User: The target is a response regulatory domain-containing protein from Alphaproteobacteria.

Target sequence: MDRLLSSSPPYALVVEGHVLVRMDAVAILEDAGFRVLDVVTGDEAMHLLDQHGREFALLFIAVGLSGQHDGFALARKAASEHPHIGILVASGHHTPAPGDLPDTACFIEKPFSAGVVHDHLRRILPDDRKPEALKSGSSPLRGL

Starting nanobody, numbered sequentially: EVQLVESGGGLVQAGGSLRLSCVASGIRVELNKIAWYRQPPGNERDWVATIFDGITAYADSVKGRFTVSRDNAKNTLYLQMNSLEPEDTATYYCWDAANDIWGQGTLVTVSS

Here is the predicted structure of the unmutated complex.
Amino acid sequence: MDRLLSSSPPYALVVEGHVLVRMDAVAILEDAGFRVLDVVTGDEAMHLLDQHGREFALLFIAVGLSGQHDGFALARKAASEHPHIGILVASGHHTPAPGDLPDTACFIEKPFSAGVVHDHLRRILPDDRKPEALKSGSSPLRGL
Amino acid sequence: EVQLVESGGGLVQAGGSLRLSCVASGIRVELNKIAWYRQPPGNERDWVATIFDGITAYADSVKGRFTVSRDNAKNTLYLQMNSLEPEDTATYYCWDAANDIWGQGTLVTVSS
């Protein structure tokens, strides 16, 4: 069943335990044109990916909750099982070591701006998995 | 002001069923991601189920037994719980992710 692939905005999954950071990430991705589902725990994210992984174009994992390594494990699992999903990992306190991130994932530092996030998304997502506003030839969204 | 009010908990025998309700105000259940969590006695809150747009998802421990749904006209989320087991005993909460608002909880006790 691929009822989300052809005519609706692409889905993004945001995993962040800190409410203000999570709300900021959601707002940035909604402004880019994603339909965003945000969750607090890696367990919920894993189950959403297991049950609906085909429906997500983007996984945004903000790892900055007190050194939580589950974000890197989640990124590796997602890359292995759902290679179509673009992966952004964000942290304020932990720079990934070699092997922490799958080859297809991109790391960004906290704090992050809408412009930085949108630029990474333009680079890591193929046009057929981007919202319209990020596709090649589109006007910049804002503040650029 | 955003509020979530759970109801429908109670004592039920193993194998039985219950339907929990989460009535929202200050937000719309069809426009917001709302999830069910539960807190077993002496433990942390565990995720149970999520509904957002056309997406539903369930924890492994409840998959196939629990169904989340909503009634937009009543601004209410439901958790239908079937084939209940003693390990389902917990206080059940609904949670609005956008505003980080929890309900007061409703206690479900499953007797063997």

All structures and binding outcomes here come from computational predictions, not measurements.

The first step is D53->R in the nanobody's CDR2. D53 forms a salt bridge with the target's R35 and hydrogen-bonds to its Y11, resting against both. What's the predicted effect on binding?

Expert: Negative. The variant has no reliable docked position. Reversing the charge puts an arginine opposite R35, probably turning attraction into repulsion. The starting design remains the reference, against which changes are compared.

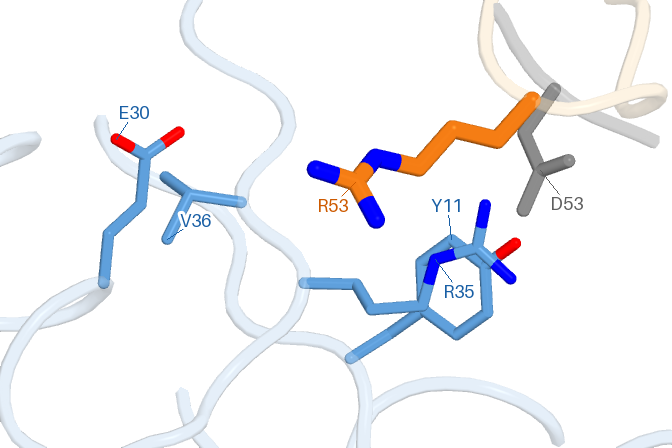
D53->R laid onto the reference pose near target Y11, E30, R35 and V36, with the old side chain gray, the new one orange and target residues blue. These views use one predicted model apiece and draw its polar contacts as dashes; the text follows the consensus of the predictions, so the two can differ.

User: Next is T50->F + T56->S in CDR2. T50 hydrogen-bonds to the target's E44, and T56's backbone to its H52. I only have budget for variants predicted to improve binding. Does this qualify?

Expert: It doesn't; predicted binding goes down, and the pose becomes uncertain. Phenylalanine is bulky and has no hydroxyl to offer E44, which makes it a suspect, but this step alone can't separate the changes.

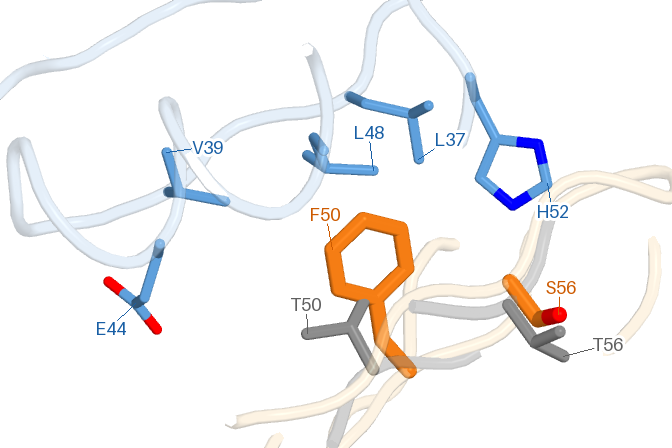
T50->F + T56->S with target L37, V39, E44, L48 and H52.

User: I55 in CDR2 nestles against the target's Y11 and H52. Claim: I55->T is a better predicted binder than the reference. Agree or disagree?

Expert: Disagree; it is predicted to bind worse, with no dependable placement on the target. Threonine is smaller and more polar, so it likely covers those rings less well than isoleucine.

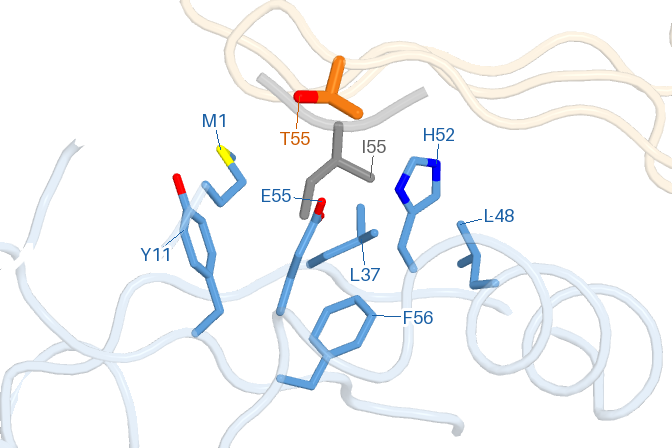
I55->T with surrounding target residues, including Y11, L37, H52 and F56.

User: Take T56->S alone, where the backbone bonds to the target's H52. What's the computed effect?

Expert: Neutral. Serine keeps that bond, although the binder's F52 loses contact with the target's Y11. The threonine methyl seems dispensable, which points to T50->F as the likely problem in the earlier pair. The reference keeps T56.

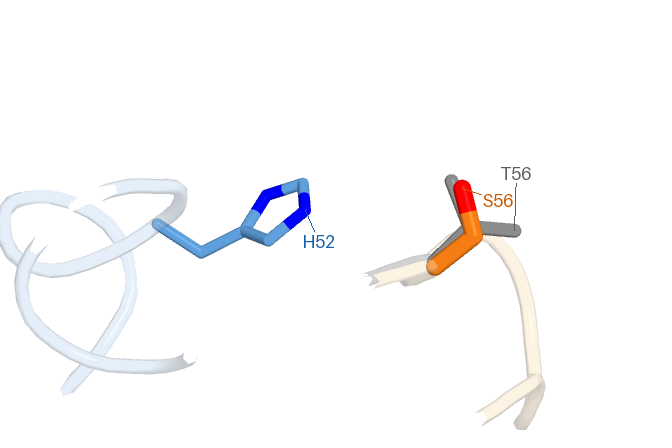
T56->S beside target H52.

User: Y58 in CDR2 makes a backbone hydrogen bond to the target's Q51. Does Y58->Q earn a place in my budget?

Expert: It doesn't; modelled binding drops, and no convincing complex emerges. Glutamine has the same backbone, so the bond doesn't explain this. The ring may help support the binder's own shape.

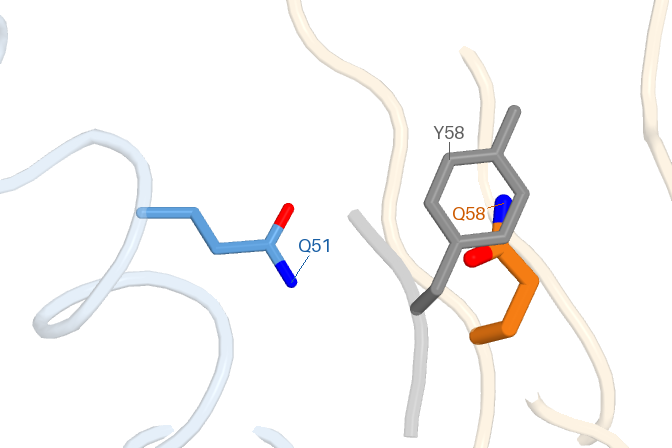
Y58->Q beside target Q51.

User: A35 in CDR1 has no consistent target contact, while A57 in CDR2 sits against the target's L48. Claim: A35->L + A57->L improves predicted binding. Agree?

Expert: Disagree; it is expected to bind worse, and its position is unresolved. Leucine might crowd L48 from position 57 or disturb the nanobody's own packing at 35. Either change could be responsible.

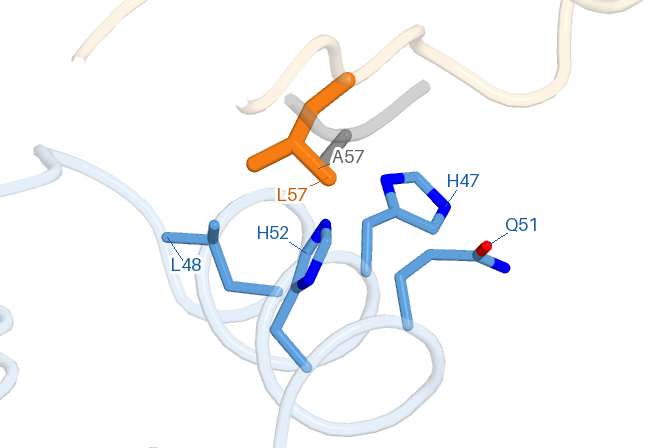
A57->L with target H47, L48, Q51 and H52.

User: K33 in CDR1 lies along the target's L37 and hydrogen-bonds to the backbone of its D38. What does K33->L do to predicted binding?

Expert: Negative. No trustworthy pose results. Leucine could suit L37, but its side chain cannot hydrogen-bond, and this edge of the target's strand probably wants a polar partner.

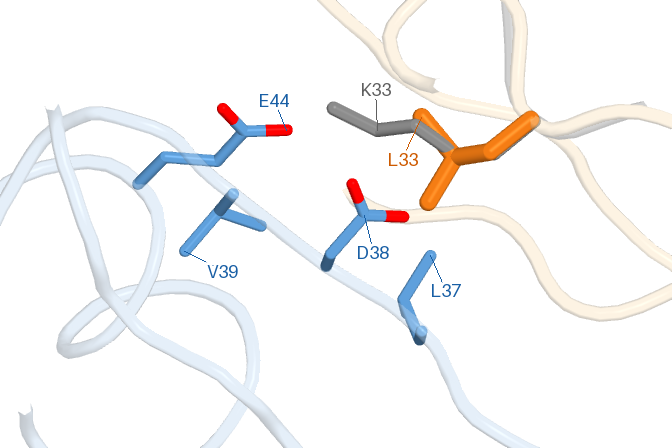
K33->L laid onto the reference pose near target L37, D38, V39 and E44.

User: Back to the binder's Y58 and its backbone bond to the target's Q51. Does Y58->S qualify as an improvement?

Expert: It doesn't; computed binding falls, and the docking is uncertain. Both a long and a short polar replacement now fare worse, suggesting that the ring matters in a way the contacts don't reveal.

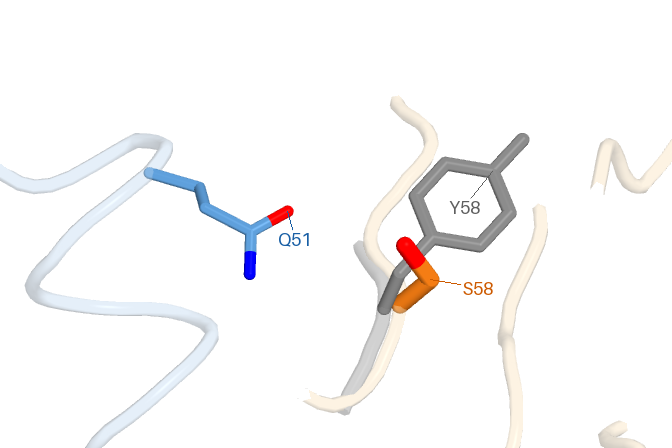
Y58->S laid onto the reference pose beside target Q51.

User: Consider A35->D + Y58->D. The binder's A35 has no regular target partner, and Y58 has that bond to Q51. Claim: this beats the reference in predicted binding. Agree?

Expert: Disagree; the prediction is weaker binding, without a settled pose. That fits the other losses of the Y58 ring, though a charge at a possibly buried position 35 could also contribute.

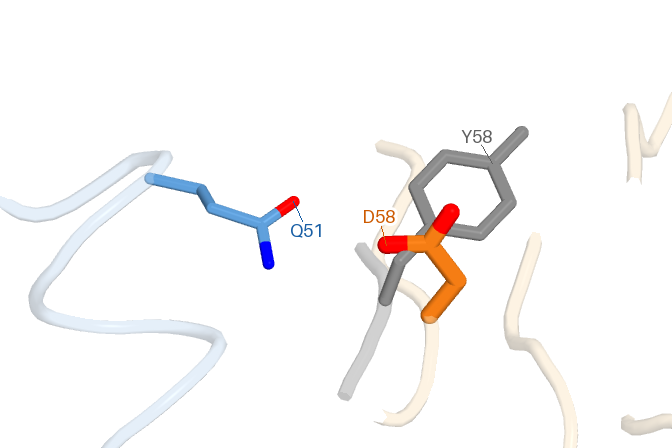
Y58->D beside target Q51.

User: Now A57->P, at the CDR2 alanine touching the target's L48. What's the modelled effect?

Expert: Negative. The nanobody can't be placed with confidence. Proline restricts the backbone and removes its amide hydrogen, which may distort the stretch where neighbors T56 and Y58 bond to the target's H52 and Q51.

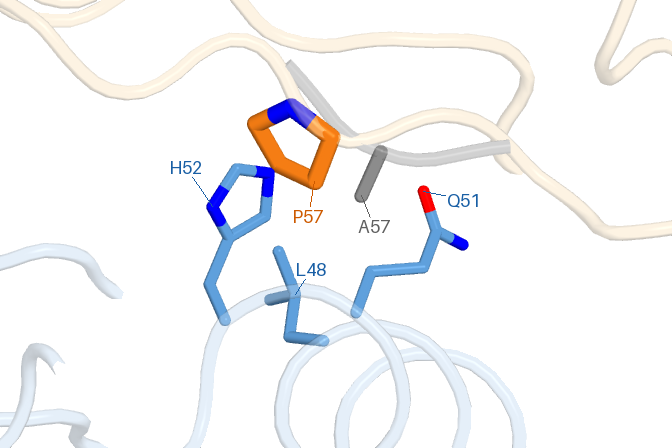
A57->P with target L48, Q51 and H52.

User: G54 in CDR2 only grazes the target's Y11. Is G54->E worth my budget?

Expert: It is; predicted binding goes up, and this becomes the reference. E54 also just grazes Y11, and the binder's D60 stops resting against the target's H47, so the contacts don't explain the gain. Extra negative charge in the loop facing the target's R35 might help.

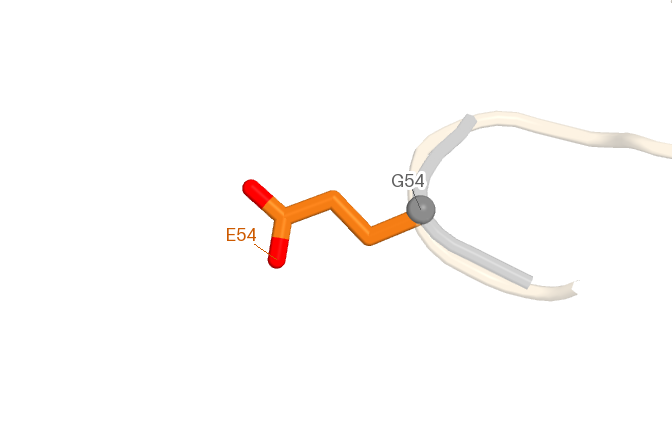
G54->E, with no target residue near enough to be drawn.

User: L31 in CDR1 has no lasting contact with the target. Claim: adding L31->N gives a better predicted binder. Agree or disagree?

Expert: Agree, it is predicted to bind better, and N31 joins E54 in the reference. The asparagine brushes the target's R35, while D100 in CDR3 gains a salt bridge with the target's R22. A polar side chain may suit these charged surroundings, or let the loops settle differently.

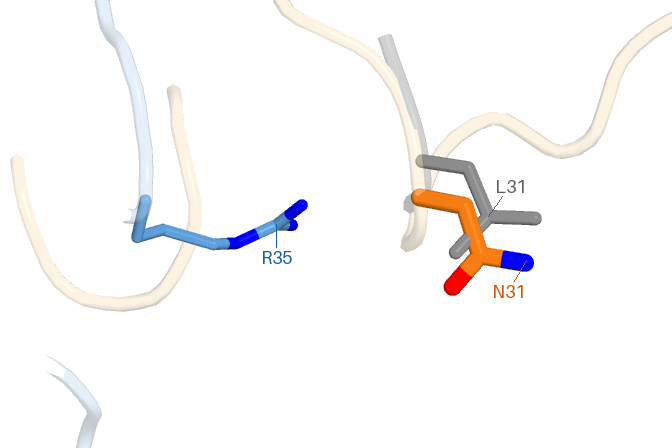
L31->N beside target R35.

User: In this reference, the binder's K33 rests on the target's L37. What's the expected effect of K33->W?

Expert: Negative, and strongly so. Tryptophan lies against L37 and D38 and hydrogen-bonds to both the backbone and side chain of D38, but the binder's D60 loses its hydrogen bond to the target's H47. The large ring may shift the whole nanobody, outweighing the local gains. K33 stays.

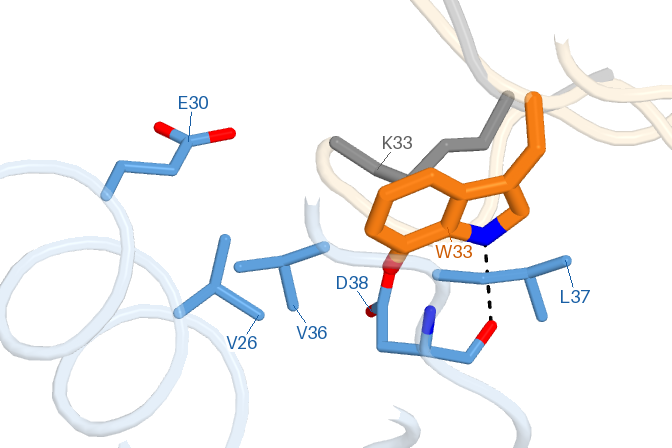
K33->W with target V26, E30, V36, L37 and D38.

User: Next is F52->N + D53->E in CDR2. F52 covers the target's Y11, R35, V36 and L37, while D53 bonds to Y11 and pairs with R35. Does this qualify for the budget?

Expert: It doesn't; predicted binding goes down sharply, with no credible pose. Asparagine likely can't replace the ring's broad nonpolar contact, and glutamate keeps the charge but may overreach. Their shares of the loss are unknown.

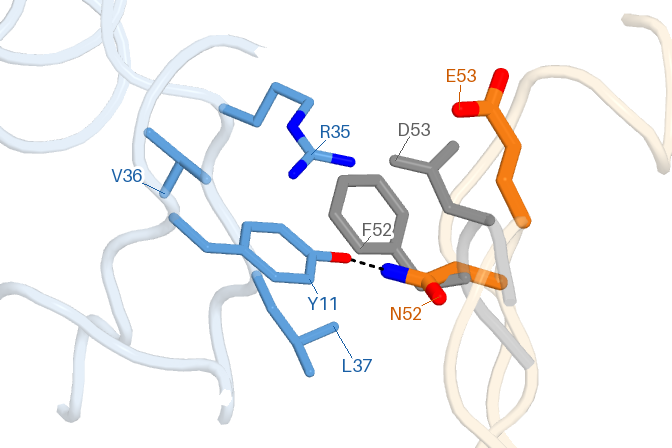
F52->N + D53->E with target Y11, R35, V36 and L37.

User: The binder's D53 engages the target's Y11 and R35, and its A57 meets the target's L48. Claim: D53->Y + A57->R improves computed binding. Agree?

Expert: Disagree; it is predicted to bind far worse, and no firm arrangement appears. Tyrosine gives up the charge that pairs with R35, while arginine brings bulk and charge against nonpolar L48. Either or both could account for it.

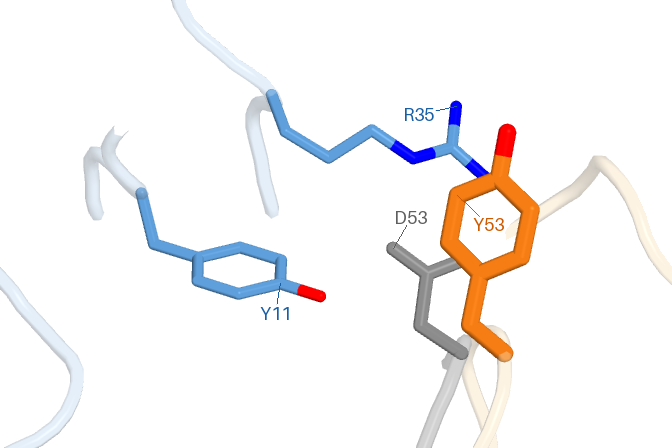
D53->Y laid onto the reference pose near target Y11 and R35.

User: A97 in CDR3 makes only glancing contact with the target's R22, M23 and D38. What's the predicted effect of A97->R?

Expert: Positive, so R97 enters the reference. It forms a salt bridge with the target's E44, lies against V39 and hydrogen-bonds to the backbone of D38, while its own backbone bonds to R22. The binder's T50 also gains contact with the target's L37, though D100 loses its bridge to R22. Arginine's length and charge probably let it reach an acidic patch that alanine leaves unused.

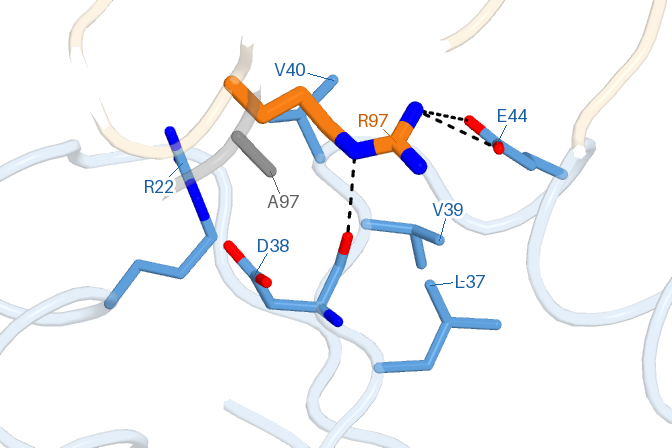
A97->R with target R22, L37, D38, V39, V40 and E44.

User: The binder's K33 now forms salt bridges with the target's E30 and D38 and touches L37. A59 in CDR2 skims the target's H47. Does K33->N + A59->M make the budget?

Expert: It qualifies; modelled binding goes up, and both changes carry forward. N33 gives up the salt bridges but hydrogen-bonds to the backbone and side chain of D38, while M59 still only skims H47. Asparagine may supply the polarity leucine lacks without tryptophan's bulk, but neither change appears alone, so the credit can't be assigned.

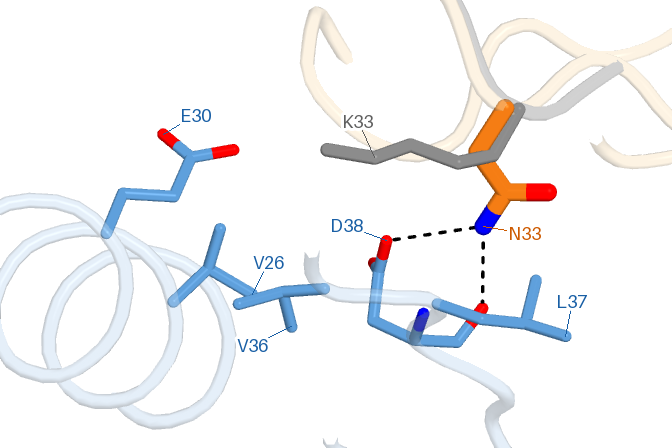
K33->N with target V26, E30, V36, L37 and D38.

User: A98 in CDR3 lightly touches the target's M23 and D38. Claim: A98->Y is a better predicted binder than the reference. Agree or disagree?

Expert: Disagree; predicted binding is about equal, so A98 stays. The tyrosine settles against the target's V26. There seems to be room for a ring, but that contact may be too peripheral to matter.

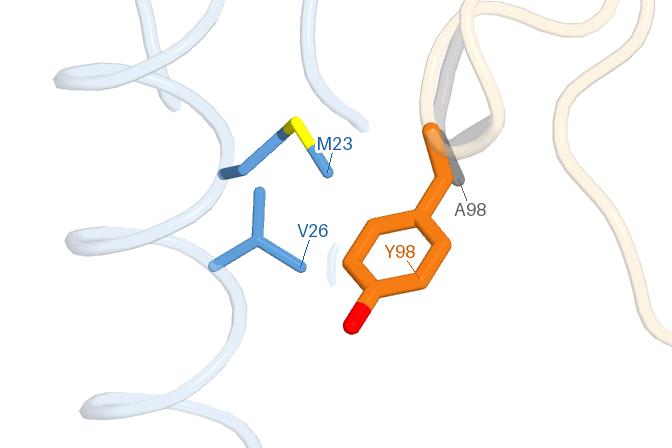
A98->Y with target M23 and V26.

User: Which design is best overall, and what does this target want from a binder?

Expert: The best carries L31->N + K33->N + G54->E + A59->M + A97->R. It is predicted to bind far better than the start, with moderate confidence in the modelled interface.

Final sequence: EVQLVESGGGLVQAGGSLRLSCVASGIRVENNNIAWYRQPPGNERDWVATIFDEITAYMDSVKGRFTVSRDNAKNTLYLQMNSLEPEDTATYYCWDRANDIWGQGTLVTVSS

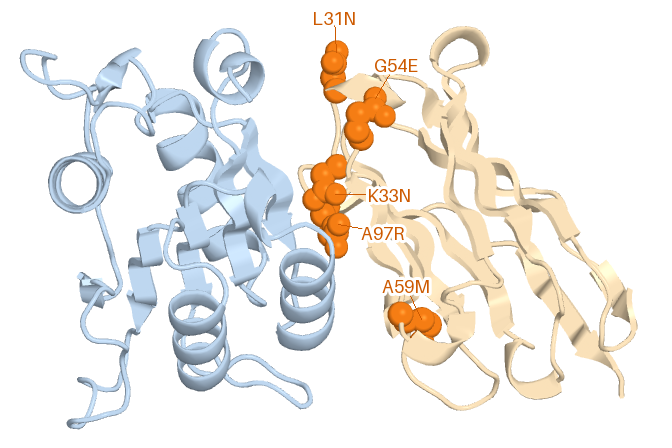
The whole final complex, with the target pale blue, the binder pale orange and side chains that differ from the start as orange spheres.

The predictions favor a well-preserved CDR2 against the target's strands and adjoining helix. That means an aromatic F52 over the target's Y11 and R35 to L37, an acidic D53 opposite R35, a hydrophobic I55 against Y11 and H52, and a small A57 beside L48. The evidence for F52 comes only from a paired change. The binder's position 56 bonds through its backbone and accepts serine, whereas Y58 appears to need its ring.

Around the target's acidic D38 and E44, the predictions favor polar or positive partners: a compact N33 at D38, the hydroxyl of T50 at E44, and a long R97 reaching both. Framework W47 and D60 add contacts with the helix bearing E44 and H47, though neither is varied here. At the margins, polar N31 and acidic E54 are favored despite little direct contact, and M59's own contribution is unresolved.

They argue against a positive charge at the binder's position 53, leucine or tryptophan at 33, threonine at 55, proline at 57 and polar replacements for Y58, and less certainly against bulk at 50 or 57. Extra contacts alone are a poor guide, since W33 and Y98 both add some without improving predicted binding.